# Designing a minibinder for the TRUD domain

The target is the TRUD domain of tRNA pseudouridine synthase D from Aliivibrio fischeri.

Target sequence: GVPNYFGSQRFGHEGNNVNEARRWGRDNVRTRDNSKRSFYLSAARSWIFNHIVSQRITEGYFSQPVDGDILLDRNDRIVNENVTSEESIQKIQNGELSITAALAGDNQLPTTGTALTLEQPHLDAEPDLMALIRGNRMRHERRAIEL

Starting binder: PITAEELEEAFEELNVEIVRFFEREGESEKAFAVMKEYDELMDAGEPTPEQIAALEAKMEALRAWIRSQ

Co-folded model of the target and the binder:
Amino acid sequence: GVPNYFGSQRFGHEGNNVNEARRWGRDNVRTRDNSKRSFYLSAARSWIFNHIVSQRITEGYFSQPVDGDILLDRNDRIVNENVTSEESIQKIQNGELSITAALAGDNQLPTTGTALTLEQPHLDAEPDLMALIRGNRMRHERRAIEL
Amino acid sequence: PITAEELEEAFEELNVEIVRFFEREGESEKAFAVMKEYDELMDAGEPTPEQIAALEAKMEALRAWIRSQ
């Protein structure tokens, strides 16, 4: 399968939409332009997600679950036990389970161990985007990393 | 009939669903139209009960449409 990236158009010319999202978070912009607010929130969450996916690819964890991962079954129900077992690996290979990454929210990441080390630094690297996300009470969600 | 304050809370809940929809499906003219109506109503001062009810109906229709996609 292929990585489940958000497309570059979401981020604007040379990432300008992400830069504006950072400014809104940093400056605590209060706006009556809800279309821009929703768009920048989406851009912020998408940007961080794409970086998590890229790190997993770079480190060899695109198709390999790691300790602390959160998986989704075909009904989008969370599976978080025995995620590195041979049974889980086979289910990932045959599409019954999906490895996920965060769409960041105002609540803590549910990943632990190795999986947390793959995600948390990307949130930490984006304090302005996280300020925007938290200020608008977006909740964390899991998104499959593979199409 | 809900109050203006209750309409604002309902809109904030809908906005979360709109952001999630943009992440899943991309931008939507339907969503932007409802957001624009909300912005214009709330910018015009205190809305009447009739204006609140009309916008609430549009917001619920958008929510239903999003959930059907």
């Amino acid at each position: 399968g292929v990585p489940n990236y958000f497309g570059s158009q979401r981020f604007g010319h040379e990432g300008n939409n992400v830069n504006e999202a950072r400014r809104w978070g940093r400056d605590n912009v209060r706006t009556r332009d809800n279309s821009k607010r929703s768009f920048y929130l989406s851009a912020a969450r998408s940007w961080i997600f794409n970086h998590i996916v890229s790190q997993r690819i770079t480190e060899g964890y695109f198709s390999q679950p790691v300790d602390g991962d959160i998986l989704l079954d075909r009904n989008d129900r969370i599976v978080n036990e025995n995620v590195t077992s041979e049974e889980s690996i086979q289910k990932i290979q045959n599409g019954e389970l999906s490895i996920t990454a965060a769409l960041a929210g105002d609540n803590q990441l549910p990943t632990t161990g190795t999986a947390l080390t793959l995600e948390q630094p990307h949130l930490d690297a984006e304090p302005d985007l996280m300020a925007l996300i938290r200020g608008n009470r977006m909740r964390h969600e899991r998104r499959a990393i593979e199409l | 009939p809900i109050t203006a304050e209750e309409l604002e809370e309902a809109f904030e809940e809908l906005n979360v669903e709109i952001v999630r929809f943009f992440e899943r499906e991309g931008e939507s003219e339907k969503a932007f139209a409802v957001m624009k109506e909300y912005d214009e109503l709330m910018d015009a001062g205190e809305p009447t009960p009739e204006q609140i009810a009309a916008l609430e109906a549009k917001m619920e229709a958008l929510r239903a449409w999003i959930r059907s996609q």

All structures and binding effects here are computed predictions, not measurements.

## 1. E23P

Here's my read on E23P: probably a large loss in predicted affinity. In the binder's first helix, E23 packs against target F6 and forms a salt bridge with target R45. The variant yields no reliable complex. Proline removes the charge and lacks the backbone NH a helix needs, and either could be responsible.

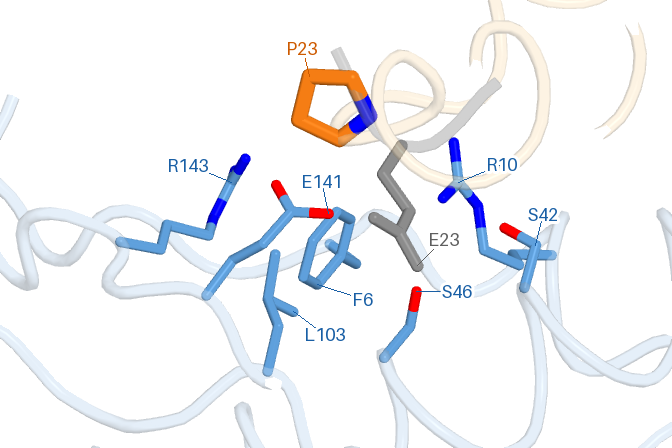
E23P near target F6, R10 and E141, with the old side chain gray, the new one orange and target residues blue. Throughout, dashed lines are the polar contacts of just the one model drawn; the discussion ignores those that don't recur across predictions.

## 2. V19Y

When you put V19Y into the binder, predicted affinity falls sharply. V19, in the first helix, nestles among target S38, L41, S42 and M138. With tyrosine, no convincing binding position emerges, suggesting that the ring is too large for this space.

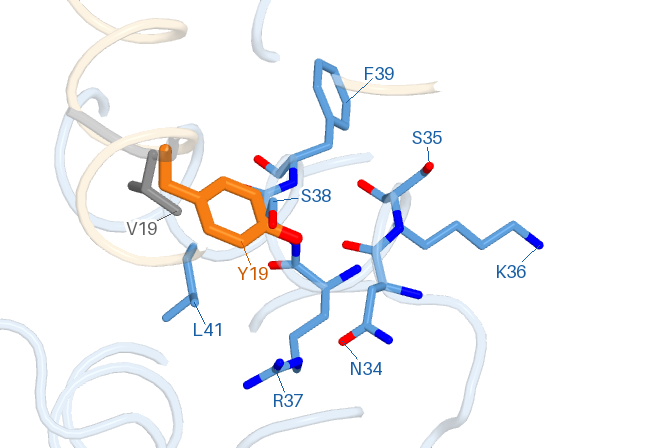
V19Y overlaid on the parent's pose, near target S38, F39 and L41.

## 3. E23H/D43W

If E23H/D43W is made, the binder is expected to bind much worse. Two salt bridges lose their acids: binder E23 with target R45, and second-helix D43 with target R32. The complex becomes uncertain, and we cannot apportion the loss between the mutations.

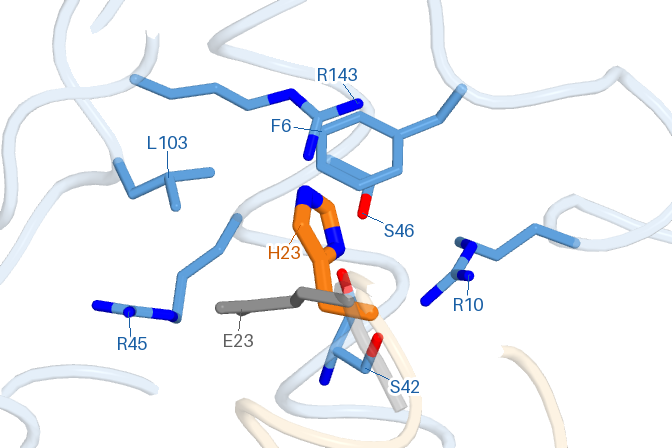
E23H overlaid on the parent's pose, near target F6, R10 and R45.

## 4. E12K

In the presence of E12K, modelled binding appears diminished. E12, in the first helix, pairs with target R37, whereas lysine finds no stable partner. Putting a positive charge where an acid met an arginine plausibly explains the loss. The starting design remains the parent sequence.

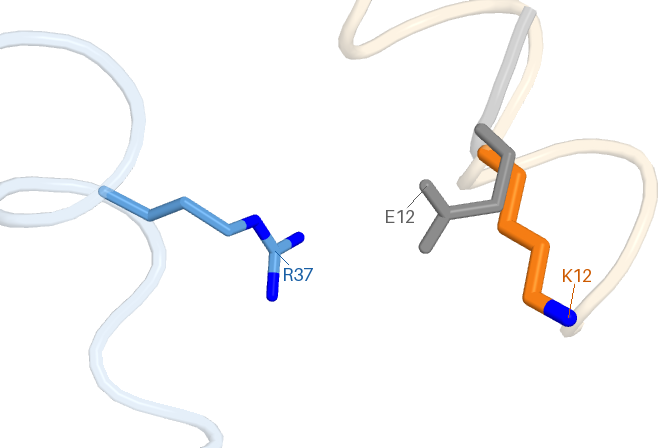
E12K beside target R37.

## 5. F11Y/D39G

Here's my read on F11Y/D39G: probably a large gain in predicted affinity. In the parent, first-helix F11 and second-helix D39 both lie against target N34. D39 also hydrogen-bonds to it and packs against target R32, but sits near the like-charged target D33. Afterward, Y11 only grazes target S38, and G39 only grazes target N34 and S35.

Elsewhere, binder F32 moves from target S35 to F39, binder M35 moves from target N34 to S38, and binder E23 gains a backbone hydrogen bond with target R143. Shedding the aspartate may let the helices settle differently, though this variant cannot separate the mutations. Both enter the parent sequence.

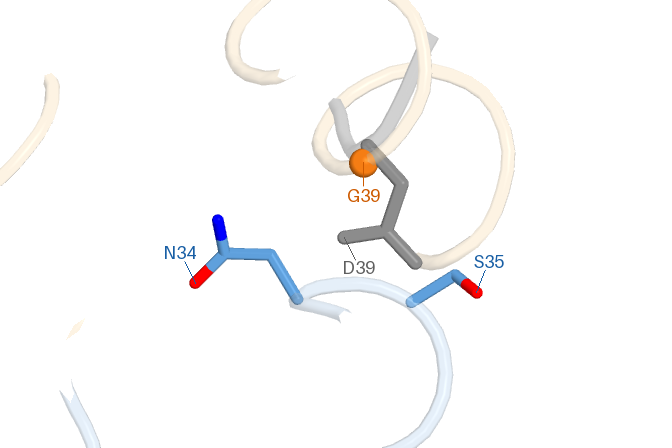
D39G near target N34 and S35, with the old binder overlaid on the new pose.

## 6. F22E

When you put F22E into the binder, computed affinity drops steeply. F22, in the first helix, rests against target F39 and shares a backbone hydrogen bond with target R10. Glutamate leaves no dependable pose, perhaps because a carboxylate is a poor substitute for a ring against phenylalanine.

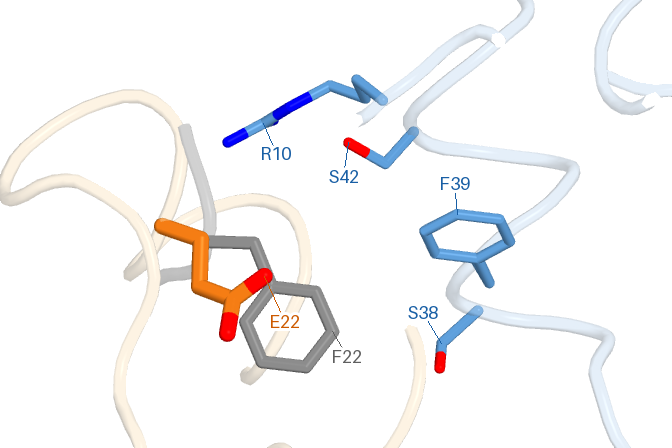
F22E near target R10, F39 and S42.

## 7. M35Y

If M35Y is made, the binder is predicted to bind far worse. M35, in the second helix, lies against target S38 and F39. The tyrosine variant has no clear docking position. Flexible methionine can probably adapt to a gap that a rigid ring cannot fit.

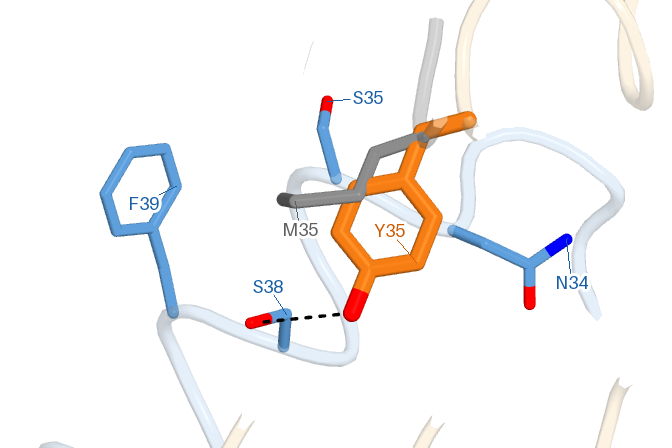
M35Y near target S35, S38 and F39.

## 8. F32Q

In the presence of F32Q, predicted binding appears enhanced. Both side chains at this second-helix position pack against target F39, so an aromatic ring is evidently unnecessary here. The contacts do not explain the gain. Q32 joins Y11 and G39 in the parent sequence.

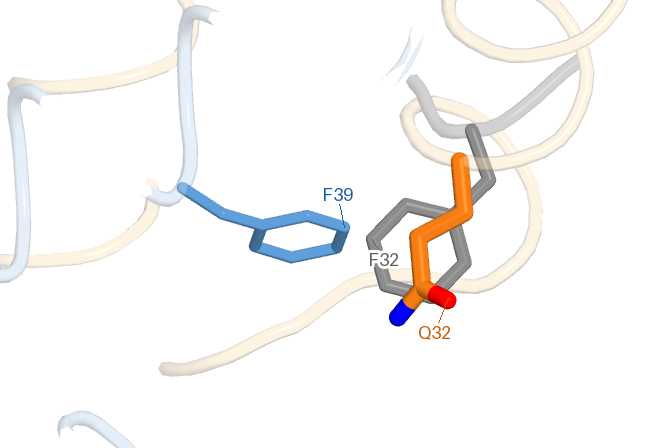
F32Q beside target F39.

## 9. G39D

Here's my read on G39D: probably a large loss in predicted affinity. Where glycine only brushed the target, the restored aspartate packs against target R32 and N34 and hydrogen-bonds to N34. However, binder Q32 and M35 both leave target F39, and M35 trades target S38 for N34 and S35.

The new hydrogen bonds may come at the cost of better packing elsewhere. This reversal also suggests that glycine contributed to the gain in variant 5. The parent keeps G39.

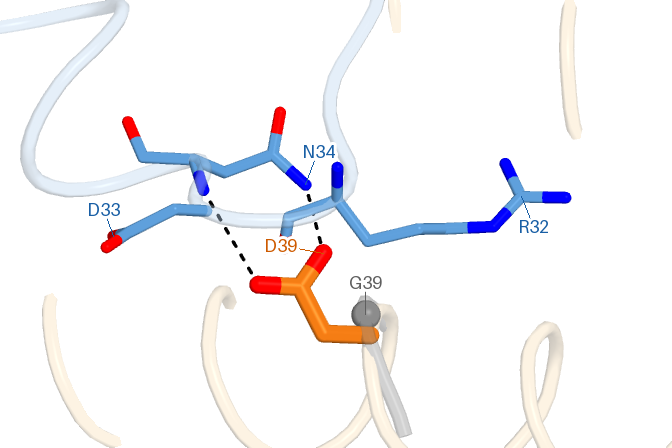
G39D near target R32, D33 and N34, with the old binder overlaid on the new pose.

## 10. M42F

When you put M42F into the binder, expected affinity falls a long way. M42, in the second helix, has no lasting target contact, while phenylalanine reaches target R32 and N34. Meanwhile, binder Q32 loses target F39, binder M35 loses target S38, and binder D43 loses its hydrogen bond to the target N34 backbone. The ring may push the helix out of its preferred position.

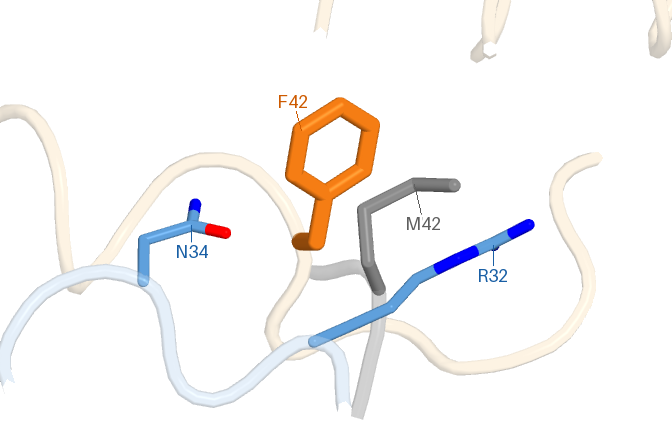
M42F near target R32 and N34, with the old binder overlaid on the new pose.

## 11. E12R/D43N

If E12R/D43N is made, the binder is expected to bind much more weakly. In this parent, E12 pairs with target R30, and D43 hydrogen-bonds to target N34. Reversing one charge and neutralizing the other leaves no trustworthy complex. That fits a preference for acids near target arginines, although neither mutation is isolated.

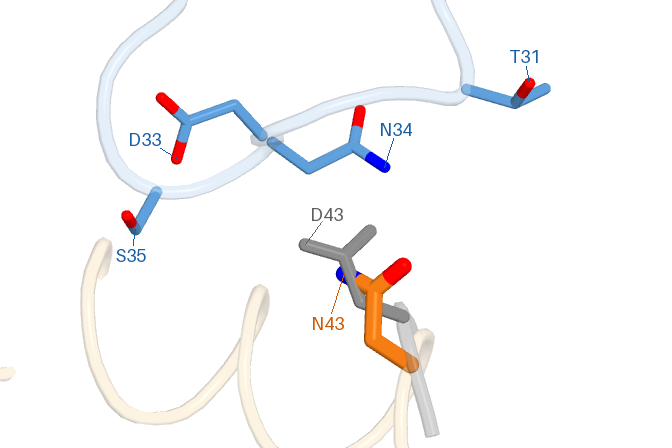
D43N overlaid on the parent's pose, near target D33, N34 and S35.

## 12. E12N/N15D

In the presence of E12N/N15D, modelled binding appears greatly diminished. E12 gives up the charge it offered target R30. First-helix N15, which packs against target R37 and hydrogen-bonds to target S38 and N136, loses its side-chain hydrogen-bond donor. Although the binder's net charge is unchanged, its pose becomes uncertain, suggesting that the placement of polar groups matters.

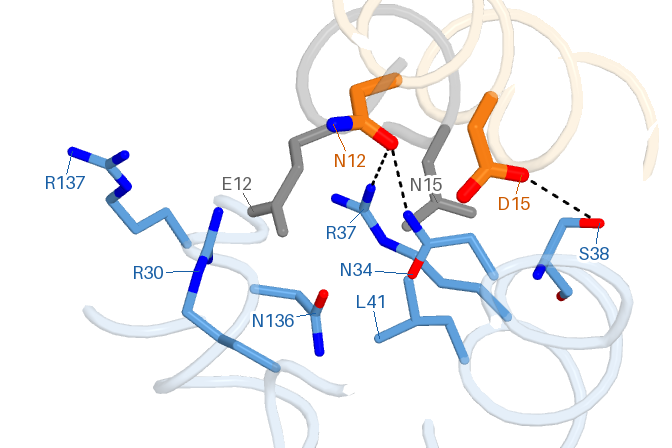
E12N/N15D near target R30, R37, S38 and N136.

## 13. F22Y

Here's my read on F22Y: probably a large loss in predicted affinity. Tyrosine keeps the phenylalanine's contacts with target R10 and F39 and adds packing against target R10 and S42. Binder E27 also gains a salt bridge with target R10. However, binder Q32 leaves target F39, and binder D43 loses its bond to the target N34 backbone. Accommodating the hydroxyl may disturb the fit, but these contacts hardly account for so large a drop.

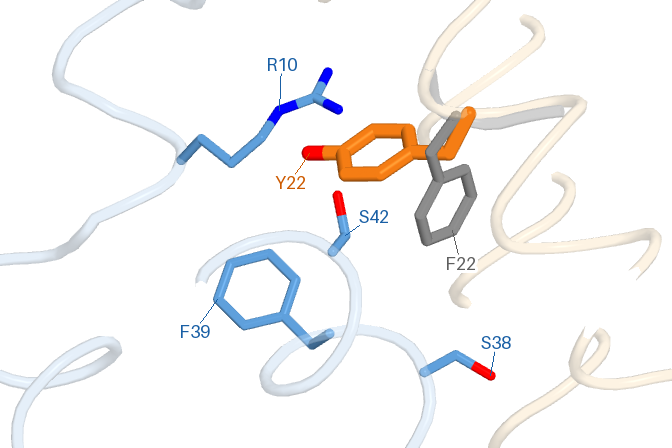
F22Y near target R10, F39 and S42.

## 14. F22H/E23Q

When you put F22H/E23Q into the binder, predicted affinity plunges. Histidine offers target F39 a smaller, more polar ring, and glutamine cannot reproduce binder E23's salt bridge with target R45. No reliable complex forms in the prediction, and either mutation could be the cause.

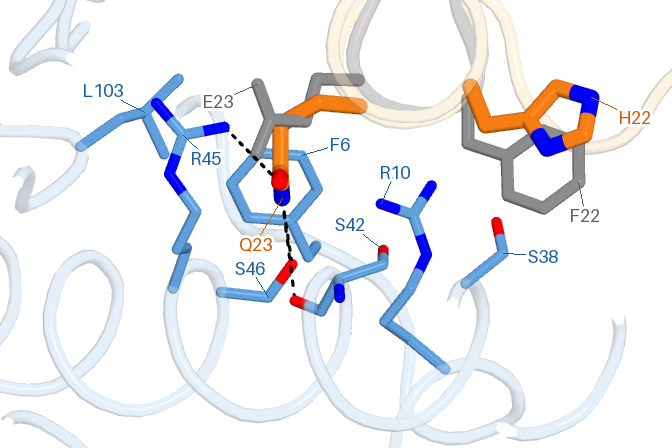
F22H/E23Q near target F6, R10 and R45.

## 15. N15F/V19I

If N15F/V19I is made, the binder is predicted to bind far worse. Phenylalanine cannot make N15's hydrogen bonds to target S38 and N136, and isoleucine adds bulk beside target L41 and M138. The pose is unresolved. Enlarging two residues a helical turn apart may crowd the interface, but their separate effects are unknown.

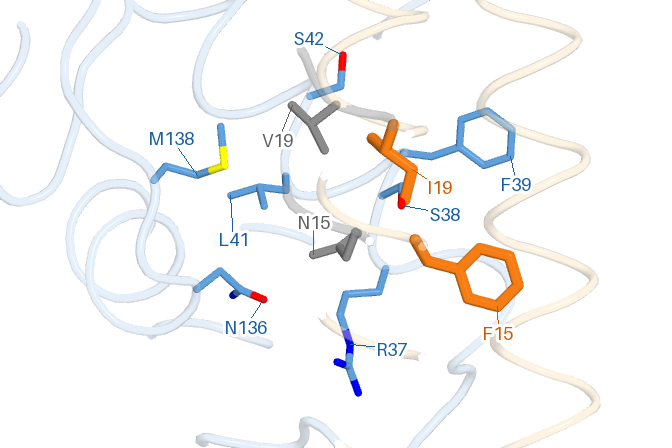
N15F/V19I overlaid on the parent's pose, near target S38, L41 and M138.

## 16. N15F/G39D

In the presence of N15F/G39D, predicted binding appears enhanced. F15 replaces asparagine's hydrogen bonds with packing against target N34, R37 and S38. D39 again meets target R32 and hydrogen-bonds to target N34. Binder Q32 and M35 leave target F39, and Q32 now hydrogen-bonds to target S35.

Compare variant 9, which differs only at position 15: phenylalanine turns a large predicted loss into a gain when D39 is present. Its ring may supply packing suited to the arrangement that aspartate favors. Both mutations are kept.

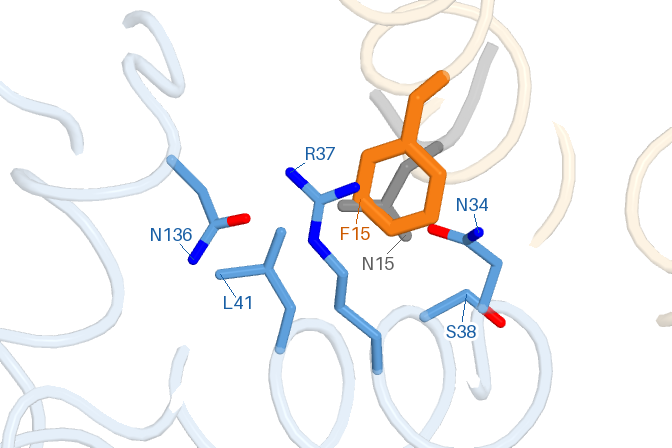
N15F near target N34, R37 and S38.

## What this target wants from a binder

The best design is variant 16, predicted to bind far better than the start. With D39 restored, its net changes are F11Y/N15F/F32Q.

Final binder: PITAEELEEAYEELFVEIVRFFEREGESEKAQAVMKEYDELMDAGEPTPEQIAALEAKMEALRAWIRSQ

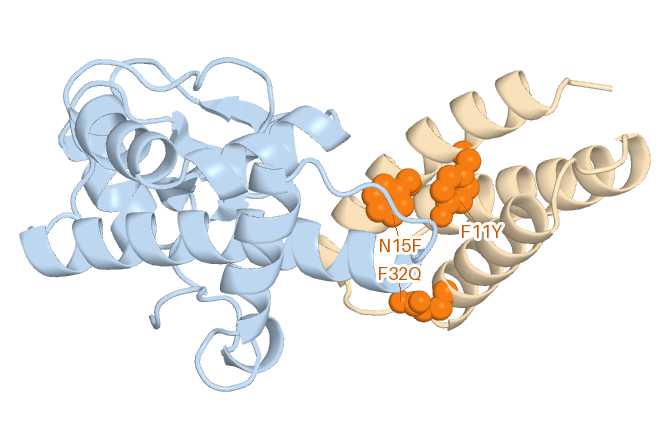
The final complex, with the target pale blue, the binder pale orange and side chains that differ from the start as orange spheres.

The predictions favor compact hydrophobic packing along the first helix. Binder V19 fits against target S38, L41 and M138, with binder V16 also touching M138. Binder Y11 and F15 lie against target N34, and F15 extends to target R37 and S38. Phenylalanine is preferred at binder position 22, even though it has no steady contact in the final complex.

They also favor acids facing target arginines: binder E12 with R37, E23 with R45, and D43 with R32. Only position 12 has a simple charge swap tested alone. Binder R20 supplies the opposite pairing, with target E141.

On the binder's second helix, the favored residues are polar Q32 and flexible methionines at 35 and 42. Position 39 depends on context: glycine is preferred alongside N15, while aspartate works alongside F15.

The predictions argue against proline at binder position 23, positive charge at 12, added polarity at 22, and aromatic rings at 19, 35 or 42. A new local contact can cost packing elsewhere, so judge each mutation by the whole interface.